# Mutating a minibinder against a CENP-V/GFA domain protein

The starting design was a helical minibinder of 94 residues, set against a CENP-V/GFA domain-containing protein from Actinomycetota. Every structure and binding outcome described here was computed, and none was measured.

Target sequence: MTQTGRCLCGEISYEFSGDLIATAVCHCDHCQRQSGAAFSVNLIMHVDQVTVTGPIKTFEDRGEKGDAVYVHRRFCGRCGSPILSELVEPPGLVALKAGTLDDRTVVQPQVQAWCVDKQPWVDLGELHAMERE

Starting binder: QELSLKEMIRRRYDFLDLIKAALKHYVDGSDSNEDLTEEYEEFEKEFEKVKKKVEELEDDDDDDFDEEKQEEILELMDELFTVRVPKFMKLVNQ

Structure prediction before any mutation:
Amino acid sequence: MTQTGRCLCGEISYEFSGDLIATAVCHCDHCQRQSGAAFSVNLIMHVDQVTVTGPIKTFEDRGEKGDAVYVHRRFCGRCGSPILSELVEPPGLVALKAGTLDDRTVVQPQVQAWCVDKQPWVDLGELHAMERE
Amino acid sequence: QELSLKEMIRRRYDFLDLIKAALKHYVDGSDSNEDLTEEYEEFEKEFEKVKKKVEELEDDDDDDFDEEKQEEILELMDELFTVRVPKFMKLVNQ
Repeated sequence: MTQTGRCLCGEISYEFSGDLIATAVCHCDHCQRQSGAAFSVNLIMHVDQVTVTGPIKTFEDRGEKGDAVYVHRRFCGRCGSPILSELVEPPGLVALKAGTLDDRTVVQPQVQAWCVDKQPWVDLGELHAMERE
Repeated sequence: QELSLKEMIRRRYDFLDLIKAALKHYVDGSDSNEDLTEEYEEFEKEFEKVKKKVEELEDDDDDDFDEEKQEEILELMDELFTVRVPKFMKLVNQ
């Protein structure tokens, strides 16, 4: 089944097919800052499953010490929508931002990551929680 | 600039742990799929071996640190990513 999505202004669109490895909420500081929300919601898949169309831009995210790039954060340069993050480790995996899907009702998170950064007013119930991962 | 072996190990391990939780959800959500359950148990067995090695690495501070040991751990994790996870996902797709 092929799924589609786009940024807010429509200049970036994508499609993907195949099964997801995981659907995860991430509470980390960088996800909060990039999204402008309390957390990101990520569809994790192999990079070969997704095709992105349009003039996407990239922010090279370096860890807190500013040394090596660990994530390529891809977004629309016109409207700012985060589209996907490409992991340096492990290679070949992307986290597609669920808020950009055309049909968001299919999103079913399985885990929540980086709960050490979770805002205290957020309660995702029994969703499996990981403190620093 | 590139990630160190130590940073690569931490990031791969954390991501494998997240994947393990997600694979569990596939098993829990399927109606008694024996093949899926067996493959999850094999993944979990191998993951636990990796977990012990990572814990030993993090407990054994710097002076005795062996690059070959780090590379061994990375190879074990790579097998989980490239062999076990794809095998599991094929079962999900059938």

Helix 1 of the binder made most of the interface. Its F15, L18, I19 and A22 lay on largely hydrophobic target strands, while R12 formed a salt bridge with target E89. The binder's N-terminal loop rested near target D67 and A68, and helix 3 reached target P90 and D19. Each candidate was compared with the parent sequence, meaning the best design at that point.

## L18W

With L18W installed, the binder was predicted to be far inferior. The helix 1 leucine had nestled against target A24, V111 and M130, whereas the tryptophan candidate could not be placed reliably. The indole was probably too large for that space.

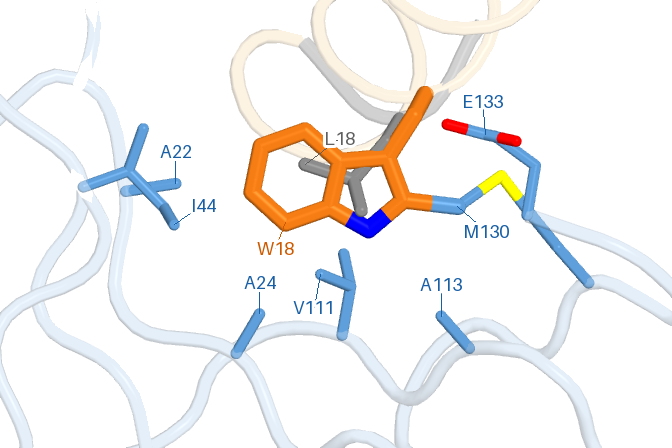
L18W with target A24, V111, M130 and their neighbours, showing the old side chain in gray, the new one in orange and the target in blue. Throughout, dashed lines are the polar contacts of just the one model drawn; the text counts only contacts that most of the models share.

## F15K

Under F15K, modelled binding was essentially unaffected. In helix 1, F15 had covered target I44, L87, P90 and L93. Lysine kept L87 and P90 and formed a salt bridge with target E133, which may have offset the lost hydrophobic packing.

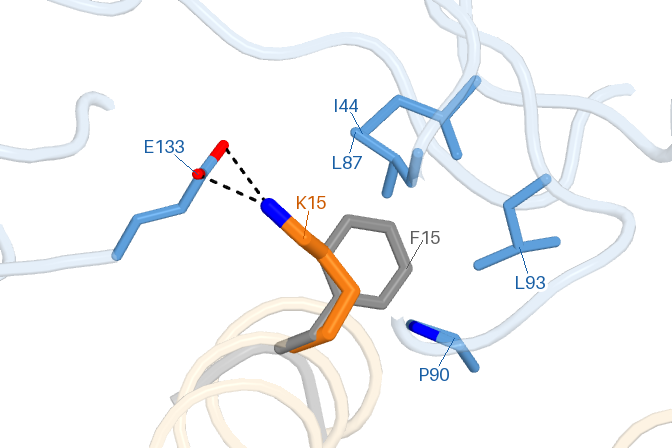
F15K with target I44, L87, P90, L93 and E133.

## E2G+D14R+F81Y

E2G+D14R+F81Y was neither a predicted gain nor a loss. Binder loop position 2 still only grazed target A68. R14 removed a like-charge pairing between helix 1 and target E133 without forming a salt bridge, and Y81 in helix 3 touched target L93 as well as P90.

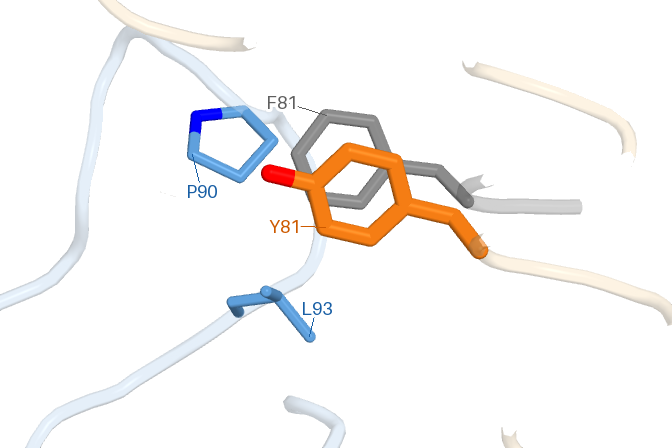
F81Y with target P90 and L93.

## I19T

With I19T, the model gave an equivalent binder. The helix 1 isoleucine had leaned on target I21, which the smaller threonine hardly reached, so this contact seemed to contribute little.

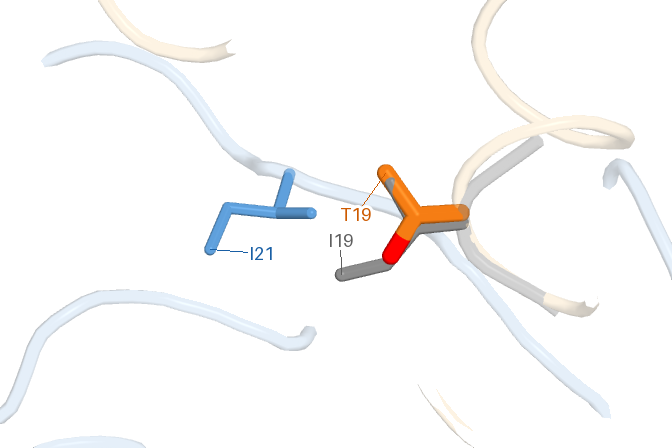
I19T with target I21.

## A22L

Under A22L, predicted binding was far worse. The binder's alanine had sat directly against the target's own A22, and leucine left no dependable bound model. Helix 1 apparently passed too close to the strand to admit a large side chain.

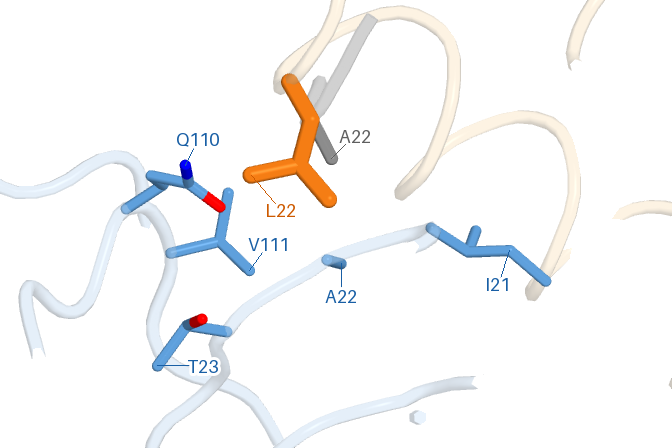
A22L with target I21, A22, T23, Q110 and V111.

## L3E

L3E was a computed step backward. The loop leucine had rested on target A68 and E89, but glutamate held no lasting contact, and binder Q1 lost target D67. An acid was plausibly unwelcome beside these acidic target residues.

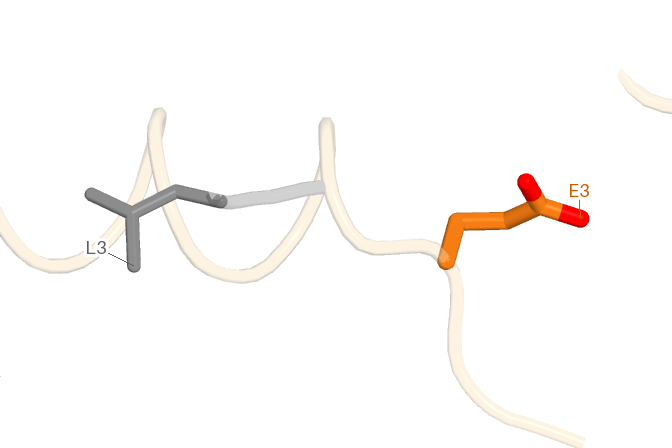
L3E, with the old binder laid onto the new pose and no target residue near enough to draw.

## H25N

With H25N installed, the binder was predicted to be superior. Histidine had only packed against target Q110, while asparagine also hydrogen-bonded to it. The backbone of binder A22 gained a hydrogen bond to Q110 too, and binder M89 met target I21, suggesting that the smaller amide let helix 1 seat better. H25N entered the parent sequence.

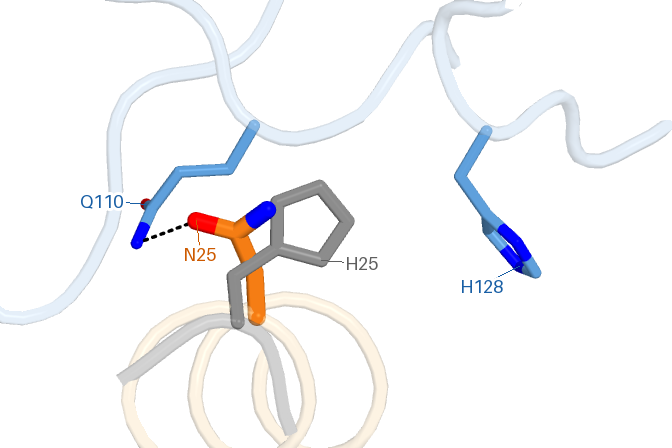
H25N with target Q110 and H128.

## R12A

Under R12A, modelled binding was much worse. The helix 1 arginine had packed along target E89 and P90 and formed a salt bridge with E89, which alanine scarcely touched. Binder Q1, L3 and A22 also lost contacts, as though the arginine had anchored the wider pose.

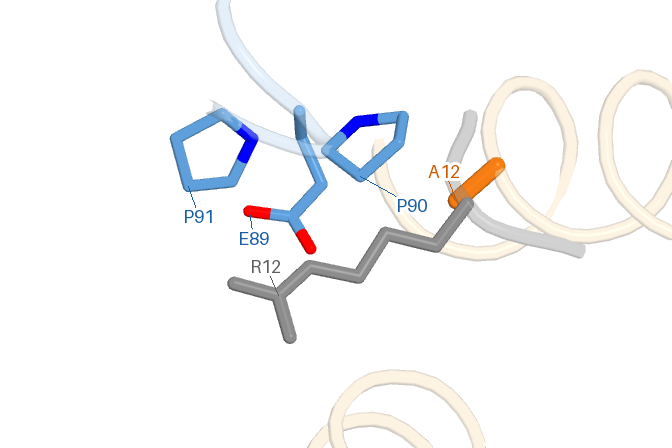
R12A with target E89, P90 and P91.

## L3Y+D14R+I19W

L3Y+D14R+I19W was a large predicted step backward. No trustworthy pose emerged to replace the contacts of binder L3 with target A68 and E89, D14 with target E133, and I19 with target I21. Since D14R had been tolerated earlier, crowding by either aromatic was the likelier cause, though neither was tested alone.

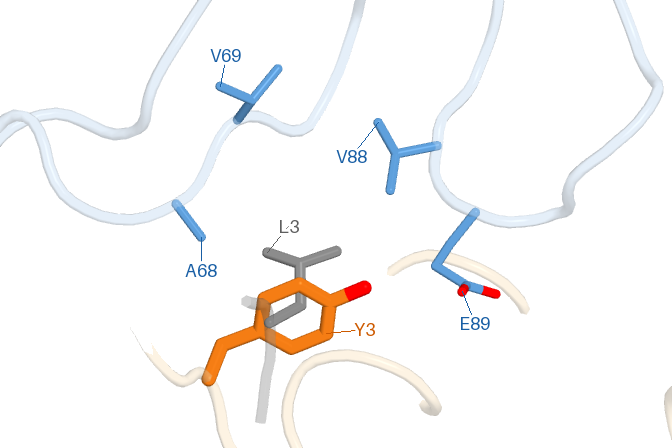
L3Y laid onto the earlier design's pose, with target A68, V69, V88 and E89.

## M89V

With M89V, the binder was modelled as equivalent. This helix 3 position traded target I21 for D19. Binder A22 gained packing on target Q110, while binder N25 and Y26 lost their hydrogen bonds, so those bonds did not appear indispensable.

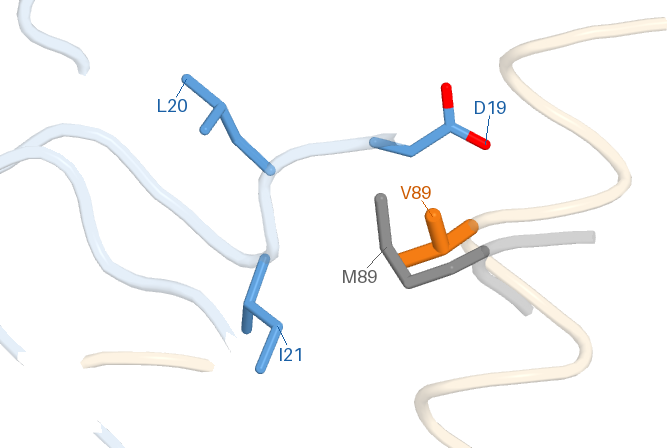
M89V with target D19, L20 and I21.

## D14A+A22N+N93D

Under D14A+A22N+N93D, computed binding was far worse. Binder A14 still touched target E133. N22 hydrogen-bonded to the backbone of target I21, but binder L18 lost target A24, and D93 in helix 3 put a negative charge beside target D19. Crowding at binder position 22 would echo A22L, although repulsion could also have contributed.

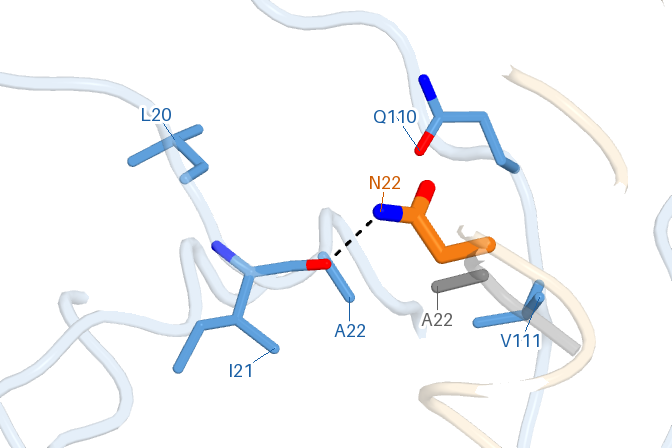
A22N with target L20, I21, A22, Q110 and V111.

## N93R

N93R was neither a gain nor a loss in predicted binding. Arginine turned a packing contact with target D19 into a salt bridge. At the binder's C-terminal end, exposure to water may have limited the value of that pairing.

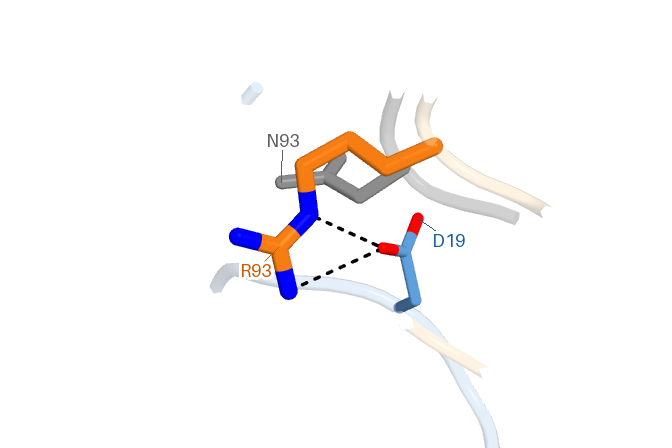
N93R with target D19.

## D17T

With D17T installed, the predicted binder was equivalent. The helix 1 aspartate had touched target M130 and the like-charged E133, while threonine only brushed M130. Relieved repulsion and lost packing may have cancelled.

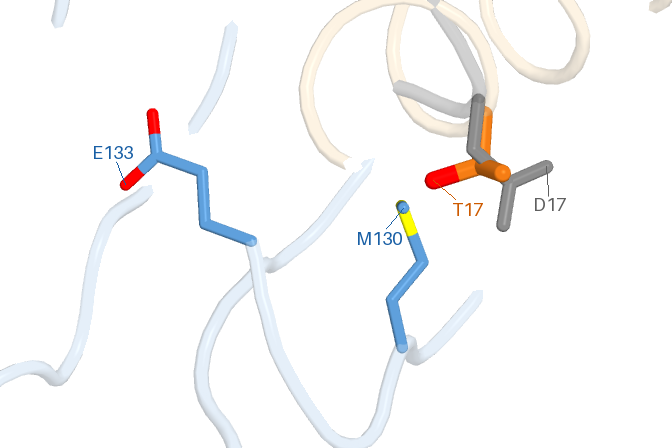
D17T with target M130 and E133.

## Q1S+D14N+D17R

Under Q1S+D14N+D17R, modelled binding was about the same. Binder S1 gave up the glutamine's hold on target D67 and A68, N14 hydrogen-bonded to target E133, and R17 lay against target M130. Removing both acids near E133 brought no net benefit in this combination.

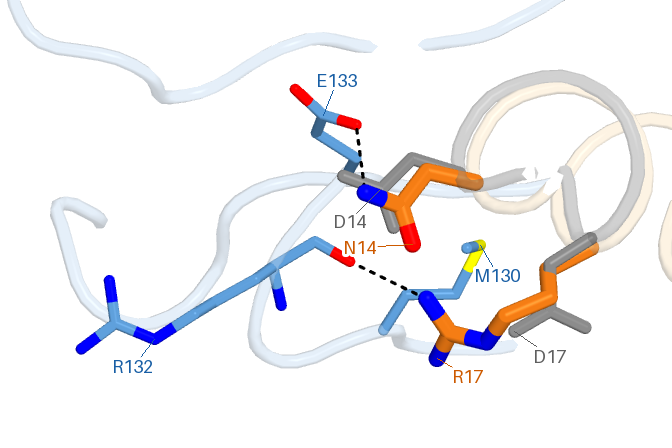
D17R and D14N with target M130, R132 and E133.

## F81W

F81W was a predicted step backward. Phenylalanine had touched target P90, and tryptophan also reached target I21, H46 and L93. However, binder I19 and M89 lost target I21, and binder A22 lost its backbone hydrogen bond to target Q110. The larger ring seemed to gain contacts by displacing its neighbours.

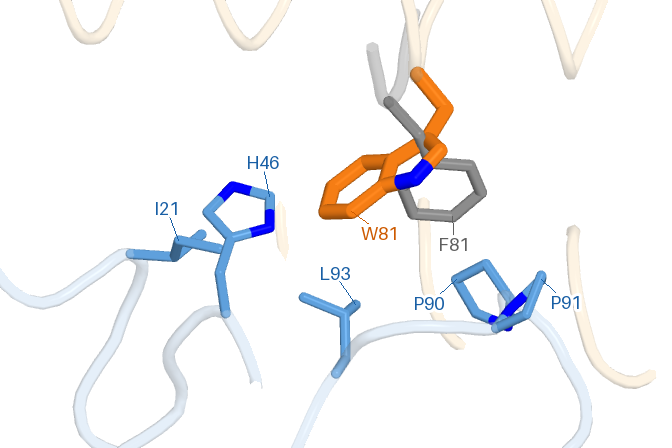
F81W with target I21, H46, P90, P91 and L93.

## R12K+D14Q+V92Y

With R12K+D14Q+V92Y, the model gave a comparable binder. K12 preserved the salt bridge to target E89, suggesting that either basic residue could serve. Binder Q14 touched target W114 and E133, while Y92 in helix 3 lost the valine's faint contact with target D19.

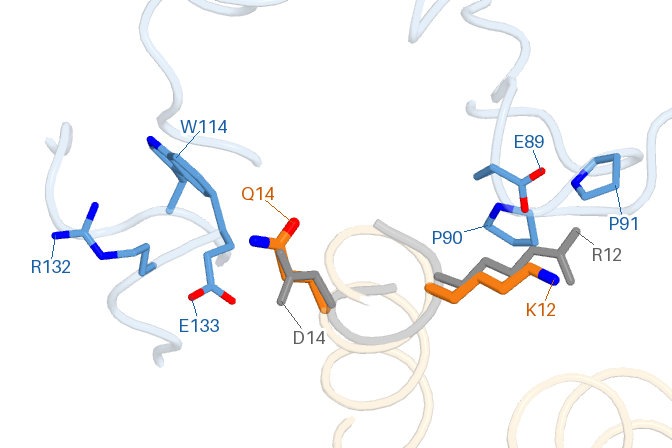
D14Q and R12K with target E89, P90, W114 and E133.

## F15M

Under F15M, predicted binding was better. Methionine kept target I44, P90 and L93 and let go of L87. A flexible hydrophobic chain may have fitted more comfortably than a rigid ring, but the contacts alone did not explain the gain. F15M joined H25N in the parent sequence.

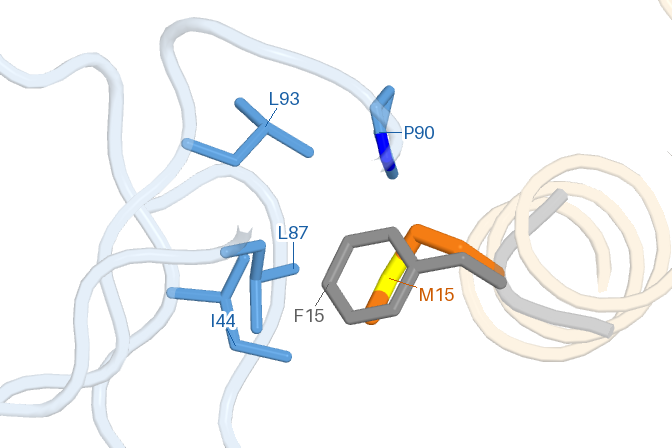
F15M with target I44, L87, P90 and L93.

## E2D+R12Q+L23K

E2D+R12Q+L23K was a computed step backward. Binder D2 still grazed target A68, and K23 in helix 1 lost a marginal contact with target I21. Binder Q12 replaced the salt bridge to target E89 with a neutral hydrogen bond. Given the alanine and lysine candidates, the missing charge was the likeliest cause, though it was not isolated.

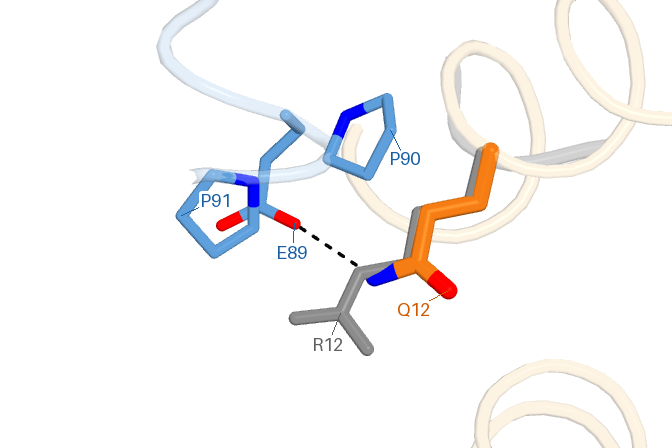
R12Q with target E89, P90 and P91.

## G29K+F81L+M89L

With G29K+F81L+M89L installed, the binder was predicted to be superior. Glycine had made no lasting contact, whereas K29 reached from helix 1 to hydrogen-bond with target Q108. In helix 3, L81 kept target P90 but released L93, and L89 added target L20 to D19 and I21. All three mutations were carried forward, and their separate contributions remained unknown.

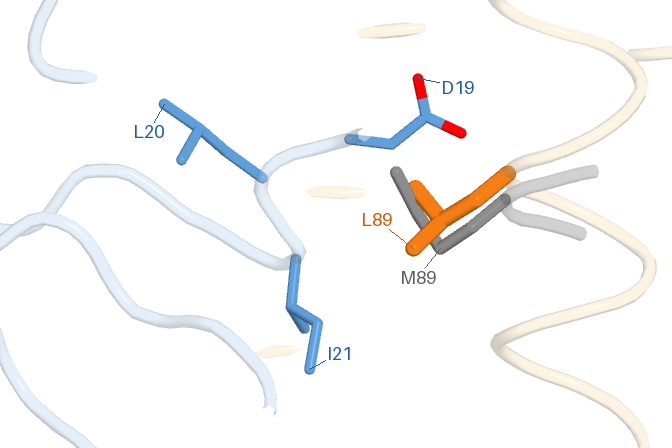
M89L with target D19, L20 and I21.

## The resulting design

The best design carried F15M+H25N+G29K+F81L+M89L. It was predicted to bind far better than the start, with a confidently modelled interface.

Final binder: QELSLKEMIRRRYDMLDLIKAALKNYVDKSDSNEDLTEEYEEFEKEFEKVKKKVEELEDDDDDDFDEEKQEEILELMDELLTVRVPKFLKLVNQ

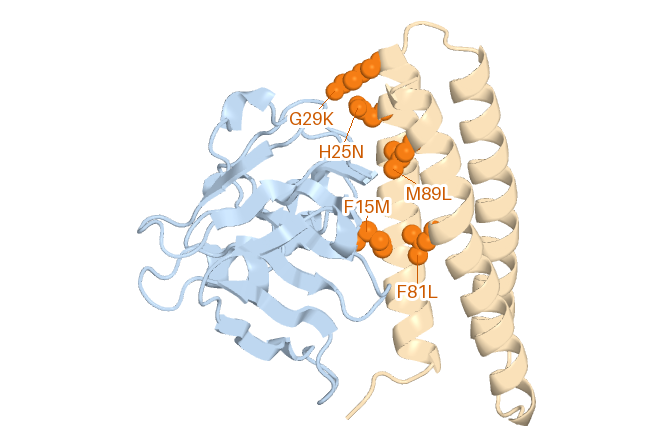
The whole final complex, with the target in pale blue, the binder in pale orange and side chains that differ from the start as orange spheres.

## What this target wants from a binder

The predictions favored a closely seated helix 1. On the binder, that meant a positive charge at 12 for target E89, methionine at 15 over target I44, P90 and L93, leucine at 18 against target A24, V111 and M130, and alanine at 22 against the strand. Asparagine at 25 suited target Q110, and leucine at 3 appeared to steady the N-terminal loop. Lysine at 29 and leucines at 81 and 89 were favored as a set.

The predictions disfavored tryptophan at binder positions 18 and 81, larger side chains at 22, an acid at 3 and loss of the charge at 12. Adjusting charges near target E133 or adding a salt bridge to target D19 brought no clear gain. Fitting the available space appeared to matter more than adding contacts.